A phenylalanine on one of the target's helices, next to a second phenylalanine, meets several side chains of the starting binder at once. The target is a polymerase nucleotidyl transferase domain-containing protein from Candidatus Lokiarchaeota archaeon, and the binder is a nanobody. All structures and changes in binding here are computed, not measured.

Target sequence: MKRRKALTTERKSDVIDYLKEFVEQIKIRLELECVILYGSRARGDYQPHSDIDLMVIGNFDKPFFDRADYIYEKYNWNWGMDVLCYTPEEFEVQFKKGVVSALDSIYEGICIYGESFFKKYRDKLKILKSRGLRKDPPVWILPKSMTLD

Starting nanobody: QVQLQESGGGLVQAGGSLRLSCAASGHTESLKFMGWFRQAPGKEREFVGAIFLINGFTSYADSVKDRFTISRDNAKNTVYLEMNNLKPEDTAVYYCAAKDRSRYRYNSESGYTYWGQGTQVTVSS

Modelled complex:
Amino acid sequence: MKRRKALTTERKSDVIDYLKEFVEQIKIRLELECVILYGSRARGDYQPHSDIDLMVIGNFDKPFFDRADYIYEKYNWNWGMDVLCYTPEEFEVQFKKGVVSALDSIYEGICIYGESFFKKYRDKLKILKSRGLRKDPPVWILPKSMTLD
Amino acid sequence: QVQLQESGGGLVQAGGSLRLSCAASGHTESLKFMGWFRQAPGKEREFVGAIFLINGFTSYADSVKDRFTISRDNAKNTVYLEMNNLKPEDTAVYYCAAKDRSRYRYNSESGYTYWGQGTQVTVSS
């Protein structure tokens, strides 16, 4: 029996390389700000059948529920994908609310595109953690204010 | 491994209101979307509206937009469909549906894994 498990690290590296090319494809029609691989595939604690979790932040002109169709149309990797598509303003709202997917994407994510946006939120997260933000898996414990004035 | 139970259907006069409930039980923590579909006699089942459980965003079919509202009570694992200004053409069996994947085919019944048995809504003229 051939060992498949010896390729686990290569598969994460392989999907990151794929996603960089994928971003170049979707940029043809989408004005992107940031793309982040997060979730179990980014953490390394995935099951063999786990989907990838992808955060796509950009200047979308469609309603939230209609944004993913183009992303899925162009996606052709072997693993399934769960994608969230936000405008920068919508992502800010989700982050301020402490929504788990928004916090996880910044906390554990691997930035595929848009490093300056990603670093801005990494810096915000550091400040919030000094004020009491912490992850108690699977939830986040929020400080009194998520606002950084 | 998820069970959905609709309630709140009934007979109402045109212009009236009803609130449907969909209680979810079993392994509900993995659910990503909950939606409402309806089927009138002799017609195909059609999308009514959905809520994305992660962020609370909602979407509605054009025919019910501005009249129907979806909300949730996370403490009870329950989603509601508040139907206002009901019309005879809203008469149908209403189904609650749920899915555990973030596929953005939120308005297609083929995208939903779990279904309730349906509750009848009848709007008299």

That phenylalanine is the target's F65, and its neighbor is F64. The site also includes the target's strand residues D82, L84 and Y86. Numbering is sequential along each chain, not by an antibody scheme. Every substitution is made in the binder, and the starting nanobody is the first running best.

## Design 1

CDR2 changes F to V at position 52 and F to Y at position 57. F52 rests against the target's F64, F65 and L84, and F57 against its F64. The pair is predicted to be on par with the running best and is not kept.

V52 loses the target's L84, which the binder's I54 now covers. Y57 adds the target's Y86 and a hydrogen bond to its Q94. Losses and gains may cancel.

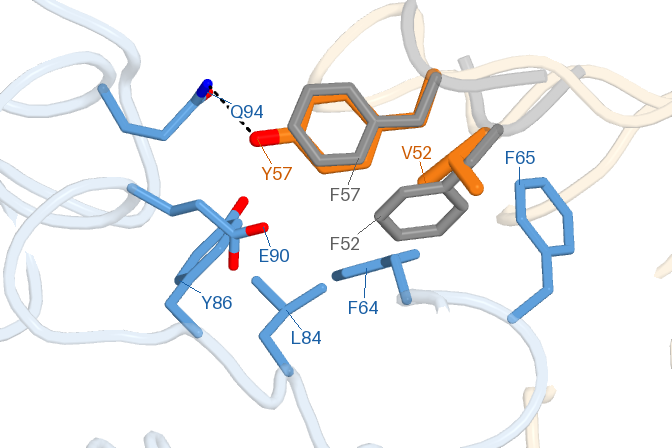
Substitutions at 52 and 57 near target F64, F65, L84, Y86 and Q94, with old side chains gray, new ones orange and target residues blue. Throughout, dashed lines are the polar contacts of just the one model drawn; the description keeps to bonds found in a majority of the models.

## Design 2

The substitutions are F to R at position 52 and S to Y at position 59. F52 meets the target's F64, F65 and L84, and S59 its F65. Together they make predicted binding much weaker and are dropped.

The modelled complex is too uncertain to read contacts from. A charge among hydrophobic residues or crowding by the tyrosine could be responsible.

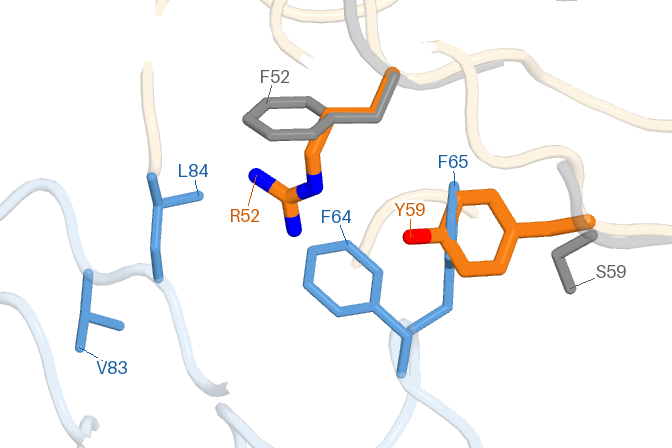
Substitutions at 52 and 59 laid onto the earlier pose, with target F64, F65, V83 and L84.

## Design 3

This design changes I to E at position 54 and Y to V at position 104. I54 only grazes the target's V99 and S101, while Y104, in CDR3, lies against its A68 and Y72. The predicted change in binding is a large increase, and this becomes the running best.

E54 settles against the target's V99 and S101, hydrogen bonding to both the backbone and side chain of the serine. V104 has no lasting contact. A carboxylate accepts hydrogen bonds that isoleucine cannot, a plausible source of the gain, though the two substitutions are not separated.

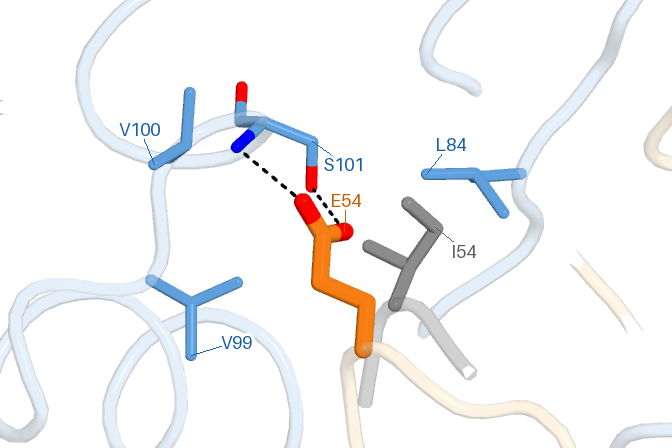
I to E at position 54, with target L84, V99, V100 and S101.

## Design 4

The substitutions are F to Y at position 52, S to R at 59, S to P at 102 and Y to W at 106. F52 sits in the target's hydrophobic patch and S59 against its F65. The backbone of S102 hydrogen bonds to the target's Y72 and D82, while Y106 touches its F65 and bonds to D66. The result is expected to be level with the running best, which stays.

Y52 keeps the same partners, and R59 adds a salt bridge to the target's D66. P102 loses the bond to its D82, and W106 trades the D66 bond for one to the F65 backbone. These exchanges may balance.

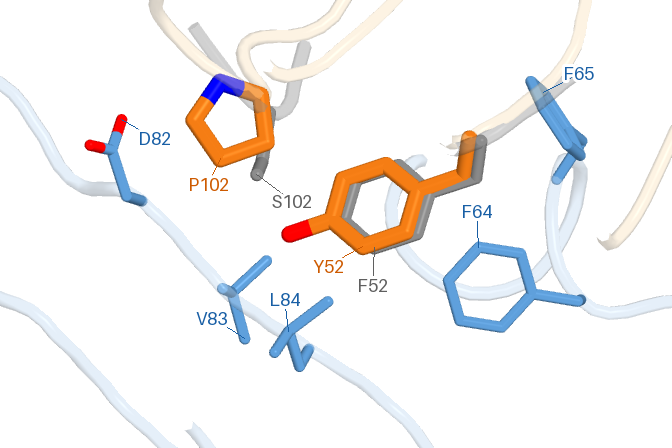
Substitutions at 52 and 102, with target F64, F65, D82, V83 and L84.

## Design 5

The only substitution is E to K at position 54, where the glutamate hydrogen bonds to the target's S101. It makes predicted binding far weaker, so E54 stays.

K54 merely brushes the target's Y38, D53, L84 and V99. CDR3 loses links to the target's D51, D66 and D82, and a few new contacts elsewhere do not compensate. Lysine cannot accept the serine's hydrogen bonds, which suggests that they help hold the whole pose.

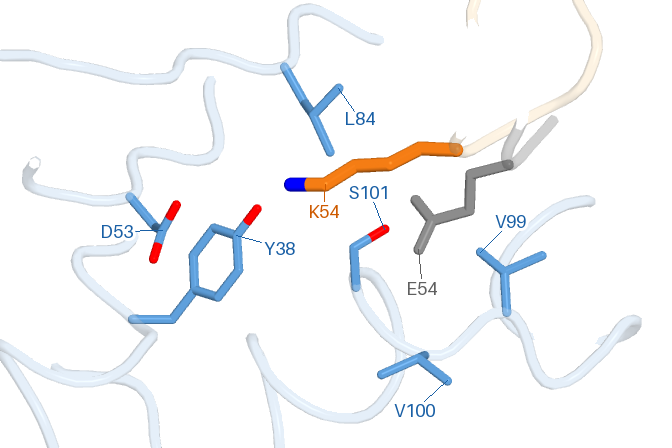
E to K at position 54, with target Y38, D53, L84, V99 and S101.

## Design 6

CDR3 changes S to G at position 102. The serine lies against the target's D82 and bonds through its backbone to that residue and Y72. Computed binding shows an increase, and G102 is carried forward.

The glycine itself makes only faint contact, but the binder's K32 and R101 now form salt bridges with the target's D82, and V104 reaches its F65 as F33 slips away. A smaller, more flexible residue probably lets the loop settle differently.

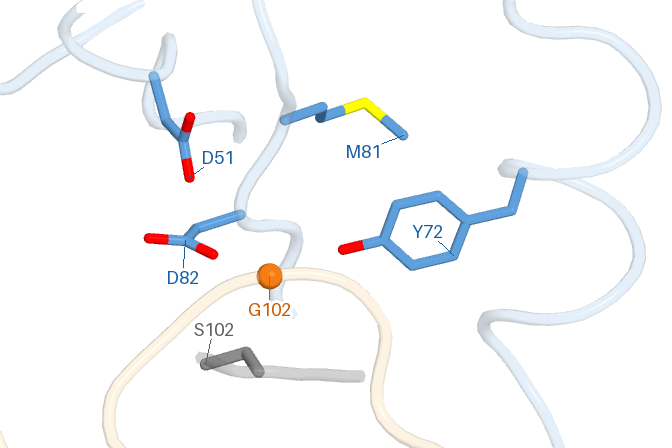
S to G at position 102, the old binder laid onto the new pose, with target D51, Y72, M81 and D82.

## Design 7

This design changes F to R at position 52 and R to A at position 101. F52 covers the target's F64, F65 and L84, and R101 pairs with its D82. The design is predicted to be a much poorer binder than the running best and is set aside.

R52 keeps the hydrophobic neighbors and takes up a salt bridge to the target's D82, while A101 scarcely reaches the target. Both designs with R52 fare badly, hinting that this patch disfavors a charge, though neither tests it alone.

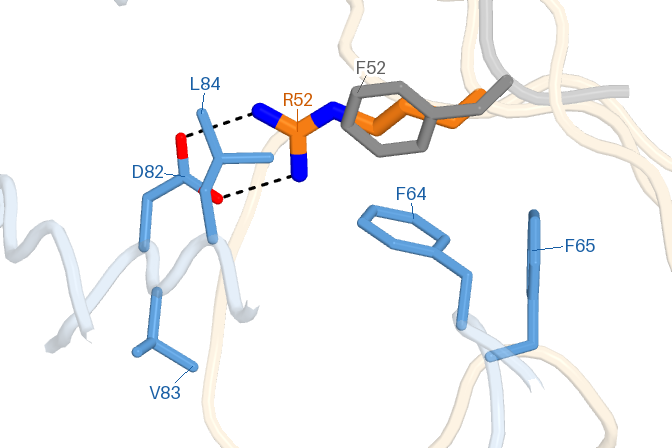
F to R at position 52, with target F64, F65, D82, V83 and L84.

## Design 8

The substitutions are K to H at position 32 in CDR1, E to N at 54, G to V at 102 and R to F at 103. K32 pairs with the target's D82, E54 bonds to its S101, G102 skims its D82 and R103 leans on its Y72. They make modelled binding much weaker, and none is kept.

H32 loses the salt bridge, N54 loses the bond to the target's S101 backbone, and V102 makes little contact. F103 moves to the target's F64, A68, V83 and L84. This added hydrophobic contact apparently cannot offset the polar losses.

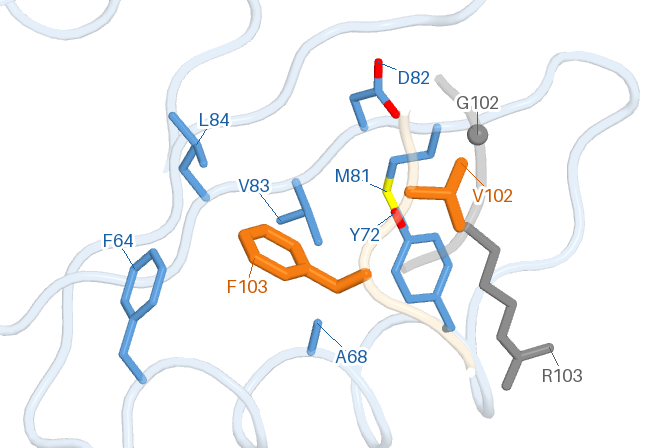
Substitutions at 102 and 103, the old binder laid onto the new pose, with target F64, A68, Y72, D82 and L84.

## Design 9

The single substitution is R to G at position 101, whose arginine forms a salt bridge with the target's D82. The predicted change in binding is essentially none, and R101 stays.

G101 hardly touches the aspartate, so that salt bridge seems dispensable. This points toward R52 as the likelier cause of the loss in design 7.

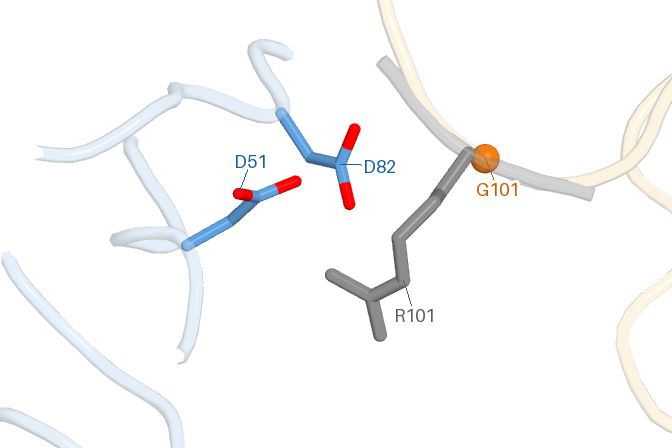
R to G at position 101, with target D51 and D82.

## Design 10

CDR3 changes R to S at position 103 and Y to F at position 106. R103 rests on the target's Y72, while Y106 contacts its F65 and hydrogen bonds to D66. This is expected to be a poorer binder than the running best and is dropped.

S103 is barely within reach of the target's Y72, and the binder's V104 shifts there from the target's F65. F106 keeps the F65 contact but has no hydroxyl for the target's D66. Either substitution could account for the loss.

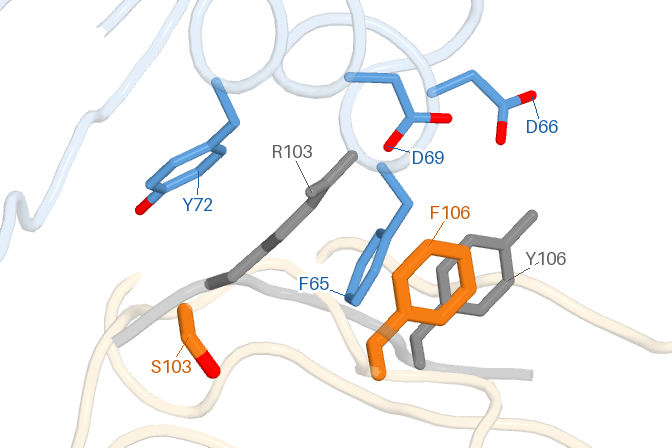
Substitutions at 103 and 106, with target F65, D66, D69 and Y72.

## Design 11

The substitutions are I to F at position 51, T to F at 58, S to M at 59 and R to V at 103. I51 and T58 graze the target's F65, S59 touches it, and R103 meets the target's Y72. The set makes predicted binding far weaker and is discarded.

Neither new phenylalanine gains contact, while M59 adds the target's P63. V103 leaves the target's Y72 for its F64 and F65. As in design 8, a hydrophobic residue at 103 moves into the patch, perhaps distorting CDR3, though neither design isolates it.

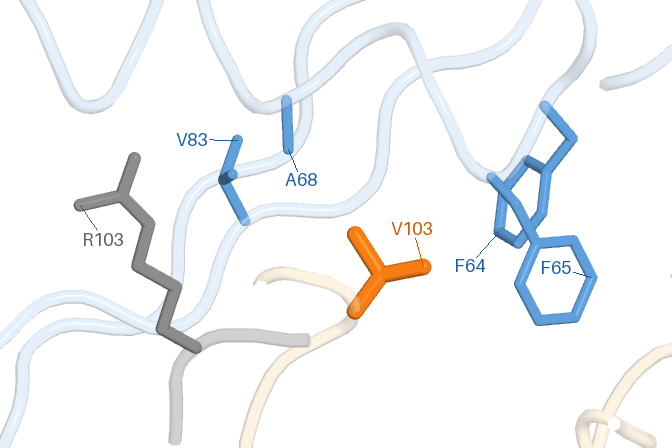
R to V at position 103, the old binder laid onto the new pose, with target F64, F65, A68 and V83.

## Design 12

This design changes F to I at position 33, D to G at 100, V to Y at 104 and E to A at 109. F33 is only just in touch with the target's F65, V104 lies against it, and D100 and E109 have no stable contacts. Predicted binding shows an increase, and all four enter the running best.

I33 and Y104 both rest on the target's F65, while G100 and A109 stay clear. Closer packing may help, as may removing two negative charges facing an acidic site, but the credit cannot be divided.

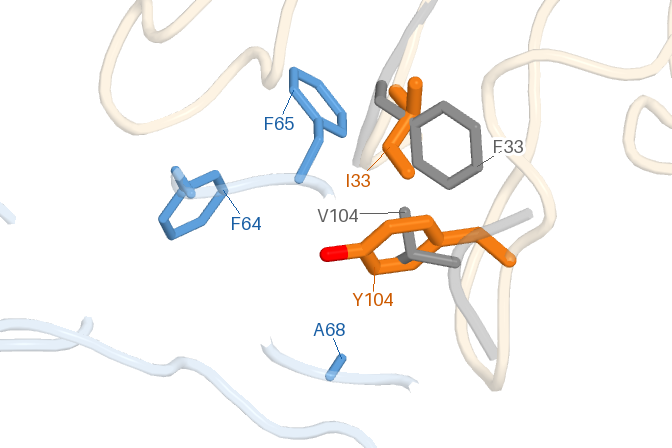
Substitutions at 33 and 104, with target F64, F65 and A68.

## Design 13

The substitutions are I to T at position 51, F to Y at 57, R to G at 105 and Y to R at 106. I51 brushes the target's F65, F57 covers its F64, Y86 and E90, and R105 has no fixed partner. Y106 holds the target's F65 and D66. The design is predicted to bind less well than the running best and is not kept.

T51 and Y57 keep the old contacts, and G105 makes only glancing ones. R106 loses both partners and just reaches the target's D69, making it the likeliest cause.

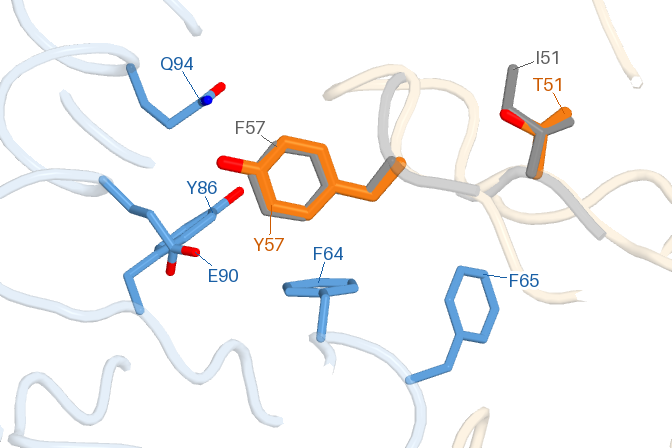
Substitutions at 51 and 57, with target F64, F65, Y86, E90 and Q94.

## Design 14

CDR3 changes R to K at positions 103 and 105. R103 lies along the target's Y72, and R105 makes no consistent contact. The pair leaves predicted binding about the same, so the arginines stay.

K103 keeps the target's Y72 and adds a backbone hydrogen bond to it, while K105 remains free. Either long, basic side chain seems to serve.

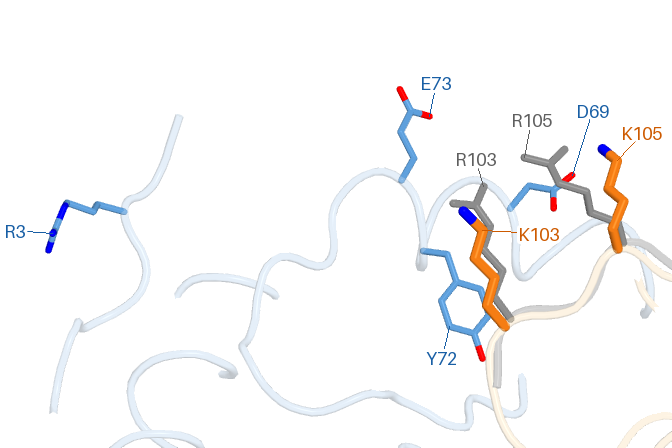
R to K at positions 103 and 105, with target R3, D69, Y72 and E73.

## Design 15

CDR2 changes N to G at position 55 and F to S at position 57. N55 hydrogen bonds to the target's Y86, and F57 spans its F64, Y86 and E90. The computed change in binding is a large decrease, and both are dropped.

G55 loses the bond, and S57 retains only the target's F64. The small residues leave the target's Y86 without either partner, which probably explains the loss.

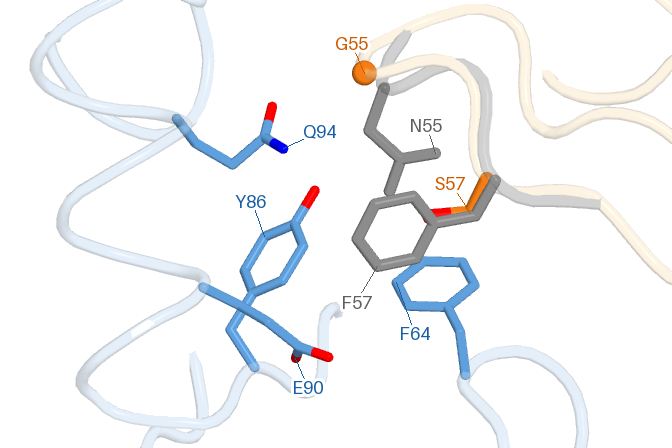
Substitutions at 55 and 57, with target F64, Y86, E90 and Q94.

## Design 16

The substitutions are A to G at position 50, G to R at 102, R to Q at 105 and Y to Q at 106. A50 touches the target's F65, the G102 backbone now bonds to its D82, R105 is free, and Y106 meets the target's F65 and D66. This is predicted to be a far poorer binder than the running best and is set aside.

R102 gains a salt bridge to the target's D82, and Q105 stays free. However, G50 and the binder's Y104 fall away from the target's F65, and Q106 loses its D66. The thinner cover around F65 may outweigh the new charge pair.

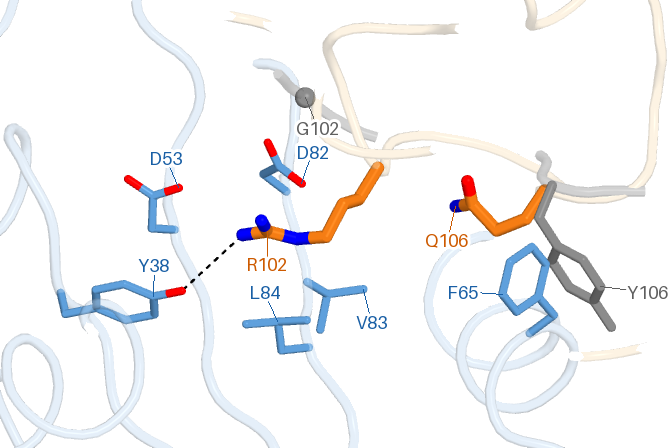
Substitutions at 102 and 106, the old binder laid onto the new pose, with target F65, D82, V83 and L84.

## What the predictions favor

Design 12 is the overall best, with a confidently modelled interface and much stronger predicted binding than the start. It carries I33, E54, G100, G102 and A109, with position 104 back at tyrosine.

Final nanobody: QVQLQESGGGLVQAGGSLRLSCAASGHTESLKIMGWFRQAPGKEREFVGAIFLENGFTSYADSVKDRFTISRDNAKNTVYLEMNNLKPEDTAVYYCAAKGRGRYRYNSASGYTYWGQGTQVTVSS

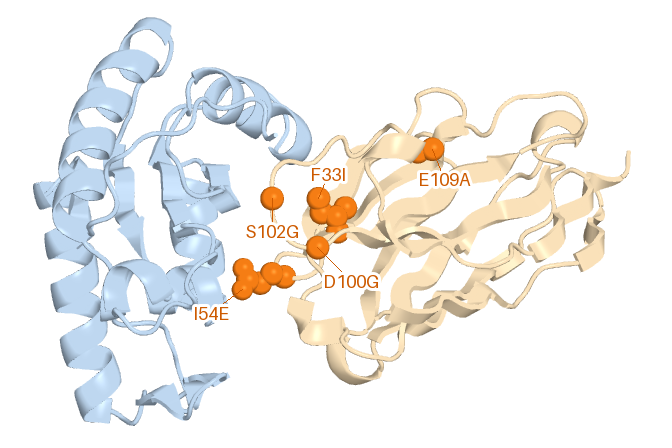
The final complex, with the target pale blue, the binder pale orange and side chains that differ from the start as orange spheres.

The predictions favor surrounding the target's F65, here with the binder's I33, A50, F52, S59, Y104 and Y106. Position 52 suits an uncharged, hydrophobic or aromatic side chain against the target's F64, F65 and L84. An aromatic residue is favored at 106, and at 57, where it joins N55 in engaging the target's Y86.

The clearest single-position evidence supports glutamate at 54, accepting hydrogen bonds from the target's S101, and glycine at 102 beside its D82. Arginine or lysine at 103 suits the target's Y72.

The predictions argue against lysine at 54. With less certainty, because the substitutions come in groups, they also disfavor arginine at 52, hydrophobic residues at 103, shrinking 55 and 57 together, and losing the ring at 106. Salt bridges to the target's D82 are no sure gain: one can be removed with little predicted effect, and new ones do not rescue designs that disturb the hydrophobic patch.